# Recognizing an acidic helical surface: a nanobody against an HxlR family regulator

A surface that mixes carboxylates with nonpolar side chains poses a double problem: a partner must cover the greasy patches without stranding the neighbouring charges away from water. The helices of this target, a DNA-binding HxlR family transcriptional regulator from Pseudonocardiaceae, presented such a surface. All structures and binding outcomes here were predicted from modelled interfaces, not measured.

Target sequence: METCRKASEAVRFTGTPTAQVINLLSTRWGVLTLEAVLEGGARFNELQRRLAGISHKVLIDTLRSLQRDGFVRGPLTDPRLTEYLLTPVGCELIELIDEIRCWSEDRWGQLRRARDEFDRARA

Starting nanobody: QVQLVESGGGLVQPGGSLRLSCVDSRSLFSYLQTNWYRQAPGKERELVAALRKKNRTKYADSVKGRFTISRDNAKNTVYLQMRDLKPEDTAVYYCNLQRLLRREDDPWGQGTQVTVSS

Predicted complex (target, then binder):
């Protein structure tokens, strides 16, 4: 009988599917780039114009990560493509992020009161 | 680039009705929340109504029961049906798509003027 080492070795926060999504959500340019691609298929230079203030290198790295993680189709996933497009899973991720936003905004008063109470007790 | 076009405003008497339209040529409202805001002279822009996924809605207290937000997917249009209009509803009305993260430089459209005169 073989050991279960393969399943155990794969479980790390930084190397799990959940960790990859959390890392994307923690970056401003990751989410903004996803949203920019949602607005319509675009070539690299068009996306850079939509994302005022992003450096060329950061956009390259962001698009590479999004293609690698399966959220965006582009030249690295299909050499015939000249534009970046969301995958079906990428569209689902957009909807999930919007639900997180809705959840957060609906509870903002409660969350602010908790933070203010904590800070007042420690001031 | 997101392209939303507001229309349907006009001059009405108190108690009247108008239906505003917000057209999204890129069909993005299926993925993002759609909002109606208004701005009266000398006041800050305020959220009036929001349409979320699964037809969930949110309204400002001042318009609850009088305004209804709805969507027609076939026409890529979100409506704001305004009934029992009051002079206090006089404002320029704007629609937008809710950004996942706030951007300070996002432009507003021209909006559509609603004037309720006594």
């Amino acid at each position: 009988m073989e050991t279960c080492r393969k399943a155990s070795e794969a479980v790390r926060f930084t190397g799990t599917p959940t960790a990859q999504v959390i890392n994307l959500l923690s970056t401003r340019w990751g989410v903004l780039t996803l949203e920019a691609v949602l607005e319509g298929g675009a070539r690299f230079n068009e996306l850079q114009r939509r994302l005022a203030g992003i450096s060329h290198k950061v956009l390259i790295d962001t698009l590479r990560s999004l293609q690698r993680d399966g959220f965006v189709r582009g030249p690295l996933t299909d050499p015939r493509l000249t534009e970046y497009l969301l995958t079906p899973v990428g569209c689902e991720l957009i909807e999930l992020i919007d639900e997180i936003r809705c959840w957060s905004e609906d509870r903002w008063g409660q969350l602010r009161r908790a933070r203010d109470e904590f800070d007042r007790a420690r001031a | 680039q997101v392209q939303l076009v507001e229309s349907g405003g006009g001059l009405v008497q108190p108690g009247g009705s108008l239906r505003l339209s917000c057209v999204d040529s890129r069909s993005l409202f299926s993925y993002l929340q759609t909002n109606w805001y208004r701005q009266a002279p000398g006041k800050e822009r305020e959220l009036v109504a929001a349409l979320r996924k699964k037809n969930r809605t949110k309204y400002a207290d001042s318009v609850k029961g009088r305004f209804t937000i709805s969507r027609d997917n076939a026409k890529n249009t979100v409506y704001l049906q305004m009934r029992d209009l009051k002079p206090e509803d006089t404002a320029v009305y704007y629609c937008n798509l809710q950004r996942l993260l706030r951007r300070e430089d996002d432009p507003w459209g021209q909006g559509t003027q609603v004037t309720v005169s006594s």

Numbering ran sequentially along each chain, without an antibody scheme. Each variant carried substitutions in the binder and was compared with the parent sequence, the best design up to that point.

## Y31S/L100K

Binder Y31, in CDR1, lay against target L38, C91 and E95. In CDR3, L100 touched target V31, E35, I94, I97 and D98, and its backbone hydrogen-bonded to E35. Computed binding fell steeply with the two substitutions, and no reliable binding geometry emerged. Putting a charge among nonpolar residues while removing an aromatic ring was probably costly, though the effects could not be separated.

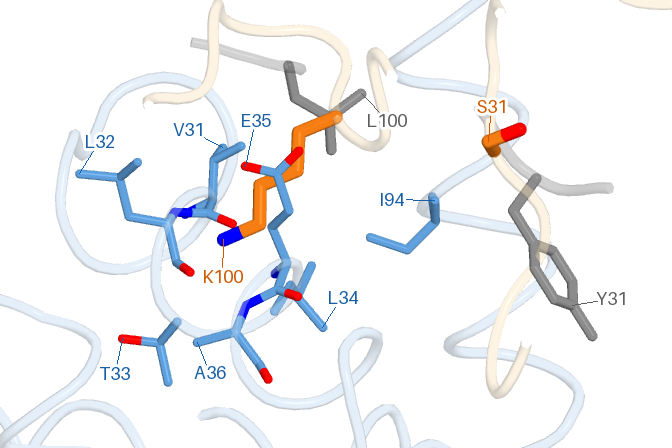
Y31S/L100K overlaid on the parent's pose near target V31, E35 and I94, with old side chains gray, new ones orange and target residues blue. Here and below, any dashes link polar atoms that lie close in one sampled model; some don't hold up in repeat predictions, and the text doesn't count them.

## R99K/L101F

In CDR3, R99 formed a salt bridge with target E39, and L101 rested on target V31 and L32. The variant was predicted to bind about as well as the parent sequence, which was kept. K99 preserved the bridge, while F101 met target V31 and I97. Conserving charge and hydrophobicity apparently sufficed.

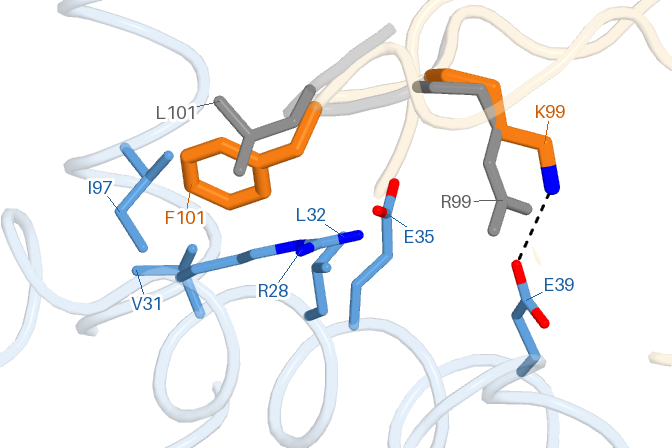
R99K/L101F beside target V31, L32, E39 and I97.

## Q33N/K53Y

Q33 in CDR1 leaned on and hydrogen-bonded to target R101, while K53 in CDR2 paired with target E95. Computed binding went down. In a shifted pose, N33 hydrogen-bonded to target D98 and Y53 touched target I94 and E95. Binder R52 exchanged target D106 for D98 and E99, and CDR1 lost some packing on target C91 and L38. The new contacts seemingly failed to repay those lost.

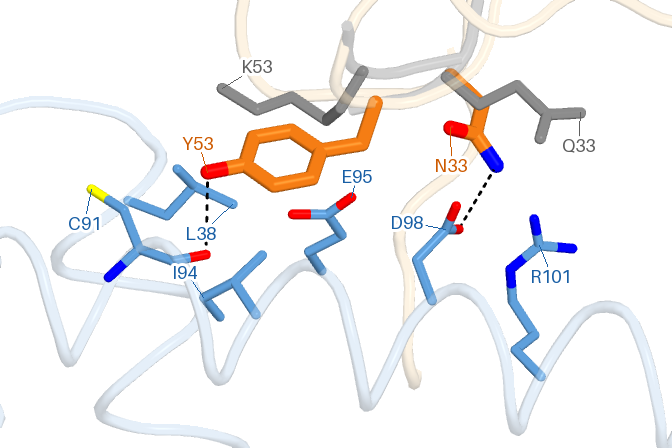
Q33N/K53Y near target I94, E95, D98 and R101, with the parent overlaid on the new pose.

## R56Y/R103E

R56 in CDR2 made a salt bridge to target E99, whereas R103 in CDR3 had no lasting partner. This variant was predicted to bind far worse and could not be placed with confidence. Removing two positive charges and adding a negative one plausibly eroded attraction to the acidic surface.

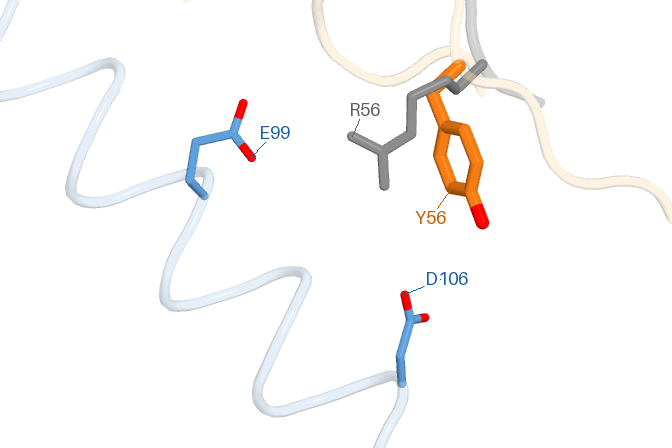
R56Y with target E99 and D106.

## R52N/L100D

R52 in CDR2 touched target C102 and paired with D106, while binder L100 occupied the patch around target V31 and I97. Replacing both sent computed binding sharply down, leaving no dependable pose. Aspartate would be poorly suited to a nonpolar patch flanked by target E35 and D98, and the loss of arginine may have compounded the damage.

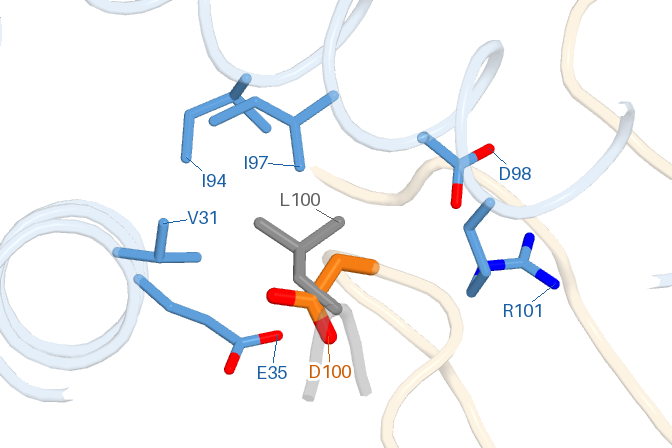
L100D overlaid on the parent's pose among target V31, E35, I97 and D98.

## R56P/L100M

These substitutions replaced the binder arginine paired with target E99 and the leucine seated between target V31 and D98. The result was predicted to bind worse. P56 made no persistent contact, although binder K54 and N55 took up hydrogen bonds to E99. M100 kept target V31, E35 and I97 but lost I94 and D98. Its nonpolar character may explain why a defined pose survived.

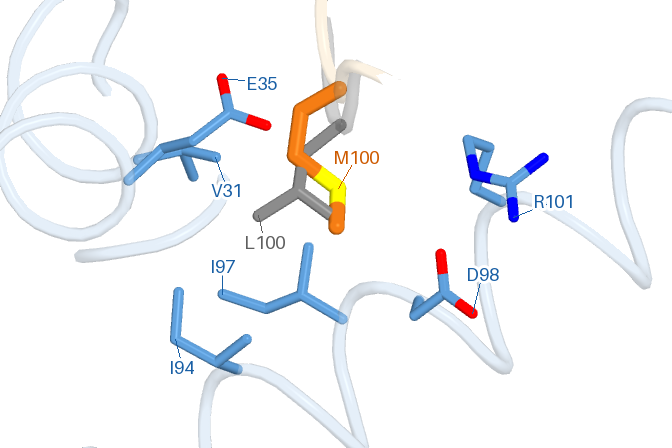
L100M among target V31, E35, I94, I97 and D98.

## S30E/L100P

S30 in CDR1 only grazed target E95, while binder L100 supplied both packing and a backbone hydrogen bond to target E35. Computed binding dropped heavily, and the model settled on no convincing complex. Proline lacks the amide hydrogen needed to donate such a bond, and the new glutamate may have been repelled by E95.

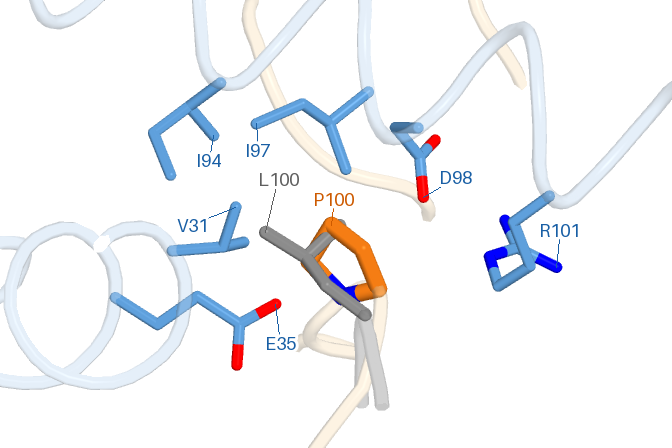
L100P near target V31, E35 and I97.

## R52K/L101E

Binder R52 had bridged to target D106, and binder L101 had covered target V31 and L32. The variant was predicted to bind much worse, with its placement unresolved. Because lysine conserved the charge, a carboxylate facing nonpolar residues was the more obvious suspect, but a specific need for arginine remained possible.

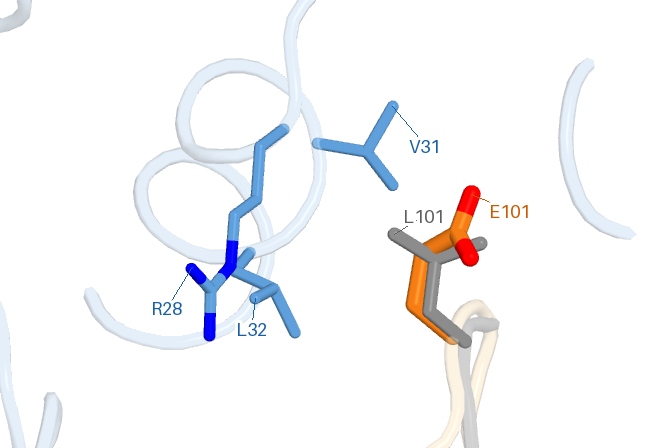
L101E beside target R28, V31 and L32.

## Y31Q/R99I

The ring of binder Y31 lay across target L38, C91 and E95, and binder R99 paired with target E39. A large fall in computed binding followed their replacement. No trustworthy pose remained, perhaps because aromatic packing and a charge pair were removed together.

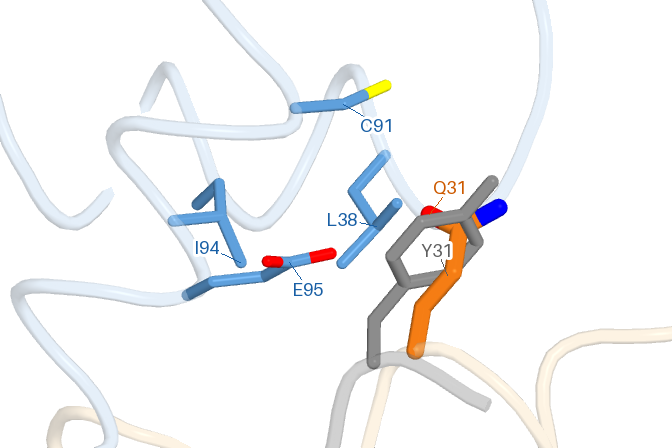
Y31Q with target L38, C91, I94 and E95.

## Q33V/R103F

Binder Q33 hydrogen-bonded to target R101, while binder R103 made no consistent contact. Computed binding went far down, and the geometry became uncertain. Valine's side chain cannot form that hydrogen bond, though the reduced positive charge could also have mattered.

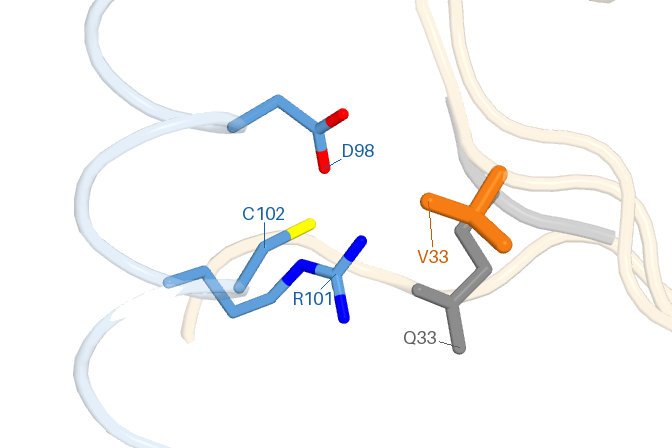
Q33V near target D98, R101 and C102.

## R26H/Q98V

R26 in CDR1 hydrogen-bonded to the backbone of target E39 but sat near the like-charged target R50. Q98 in CDR3 rested against target R101. The variant was predicted to bind better and became the parent sequence. H26 merely brushed E39, while V98 maintained the packing on R101. Relief of repulsion, or a better nonpolar match to the stem of R101, could have accounted for the gain.

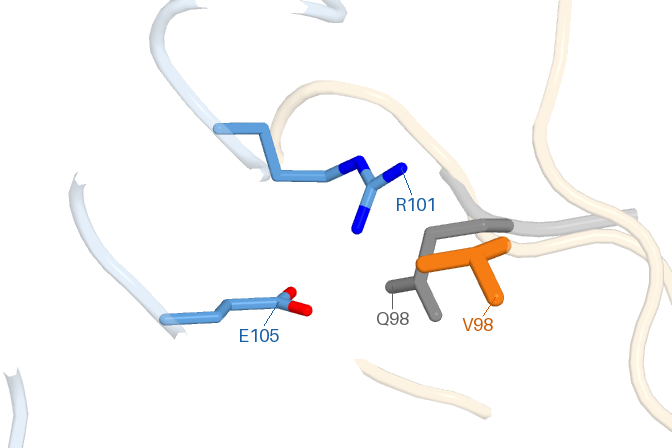
Q98V beside target R101 and E105.

## L32A/R99G

In the new parent, L32 of CDR1 touched target L38, and binder R99 bridged to both target E35 and E39. Trimming the two side chains drove computed binding steeply down, with no credible pose. Glycine would forfeit the salt bridges and might loosen CDR3, while alanine would offer less packing surface.

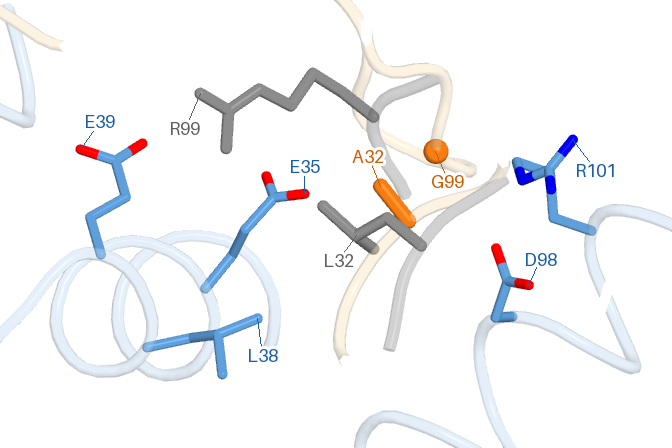
L32A/R99G overlaid on the parent's pose near target E35, L38 and E39.

## H26S/K53N

Binder H26 had only a glancing contact with target E39, and binder K53 formed a salt bridge with target E95. Computed binding went up, and both substitutions were carried forward. S26 settled against E39, and N53 hydrogen-bonded to target D98 and E99. Binder Y31 gained target I94, while binder L32 left target L38. The new hydrogen bonds may have outweighed the lost charge pair, although serine's share was unknown.

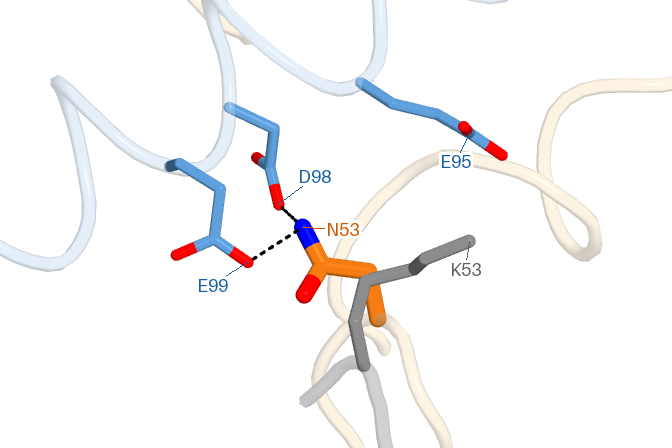
K53N with target E95, D98 and E99.

## S27I/R52V

S27 in CDR1 skimmed target L38 and E39, while binder R52 still engaged target C102 and D106. This pair was predicted to bind far worse. I27 packed against L38 and V52 retained C102, but the salt bridge to D106 was gone. That loss was a likely cause, consistent with the other replacements of R52, although none was tested alone.

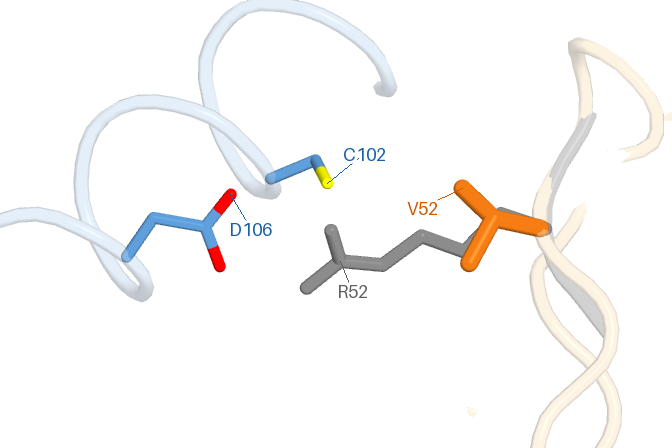
R52V beside target C102 and D106.

## S27N/F29I

Binder S27 again began in light contact with target L38 and E39, and its CDR1 neighbour F29 had no stable target partner. Computed binding rose, and the variant was adopted. N27 lay against L38 and hydrogen-bonded to its backbone, also making a main-chain hydrogen bond with E39. These bonds probably secured the loop. I29 had no steady contact to explain any contribution of its own.

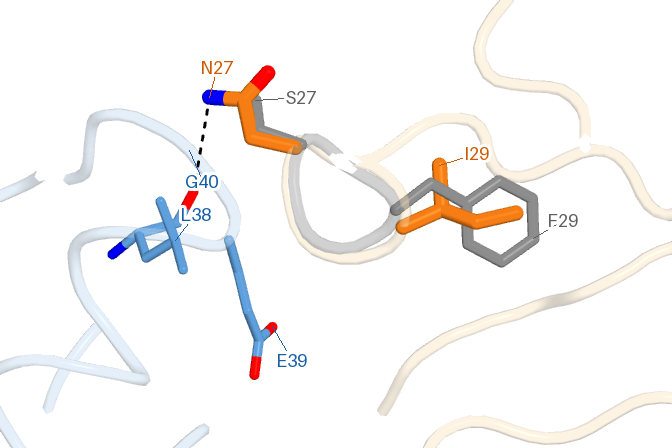
S27N/F29I near target L38, E39 and G40.

## The resulting design

The best design carried R26S/S27N/F29I/K53N/Q98V and was predicted to bind far better than the starting nanobody.

Final sequence: QVQLVESGGGLVQPGGSLRLSCVDSSNLISYLQTNWYRQAPGKERELVAALRNKNRTKYADSVKGRFTISRDNAKNTVYLQMRDLKPEDTAVYYCNLVRLLRREDDPWGQGTQVTVSS

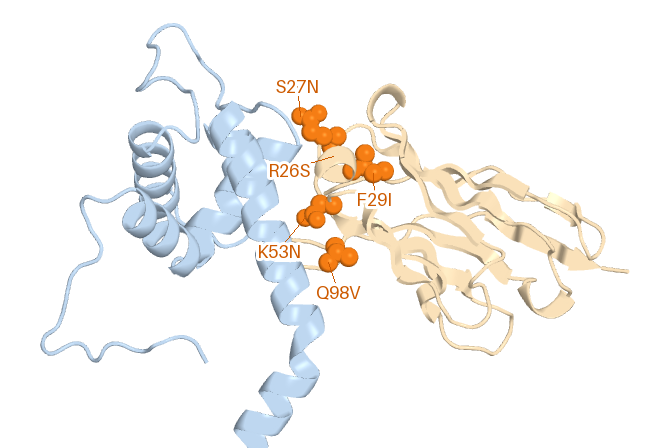
The final complex, with the target pale blue, the binder pale orange and side chains that differ from the start as orange spheres.

## What this target asked of a binder

The predictions favored a nonpolar centre: leucine at binder position 100 against target V31 and I97, leucine or phenylalanine at 101, and tyrosine at 31 over target L38 and C91. Around it they favored positive side chains, with binder R52, R56 and R99 facing target D106, E99 and the E35 and E39 pair, respectively. Neutral hydrogen bonding came from binder N27, Q33 and N53, accompanied by compact side chains at 26 and 98.

Because substitutions came in pairs, individual preferences remained inferences. Taken together, the predictions argued against charge at binder positions 100 and 101, proline at 100, and removal of the positive side chains at 52, 56 and 99.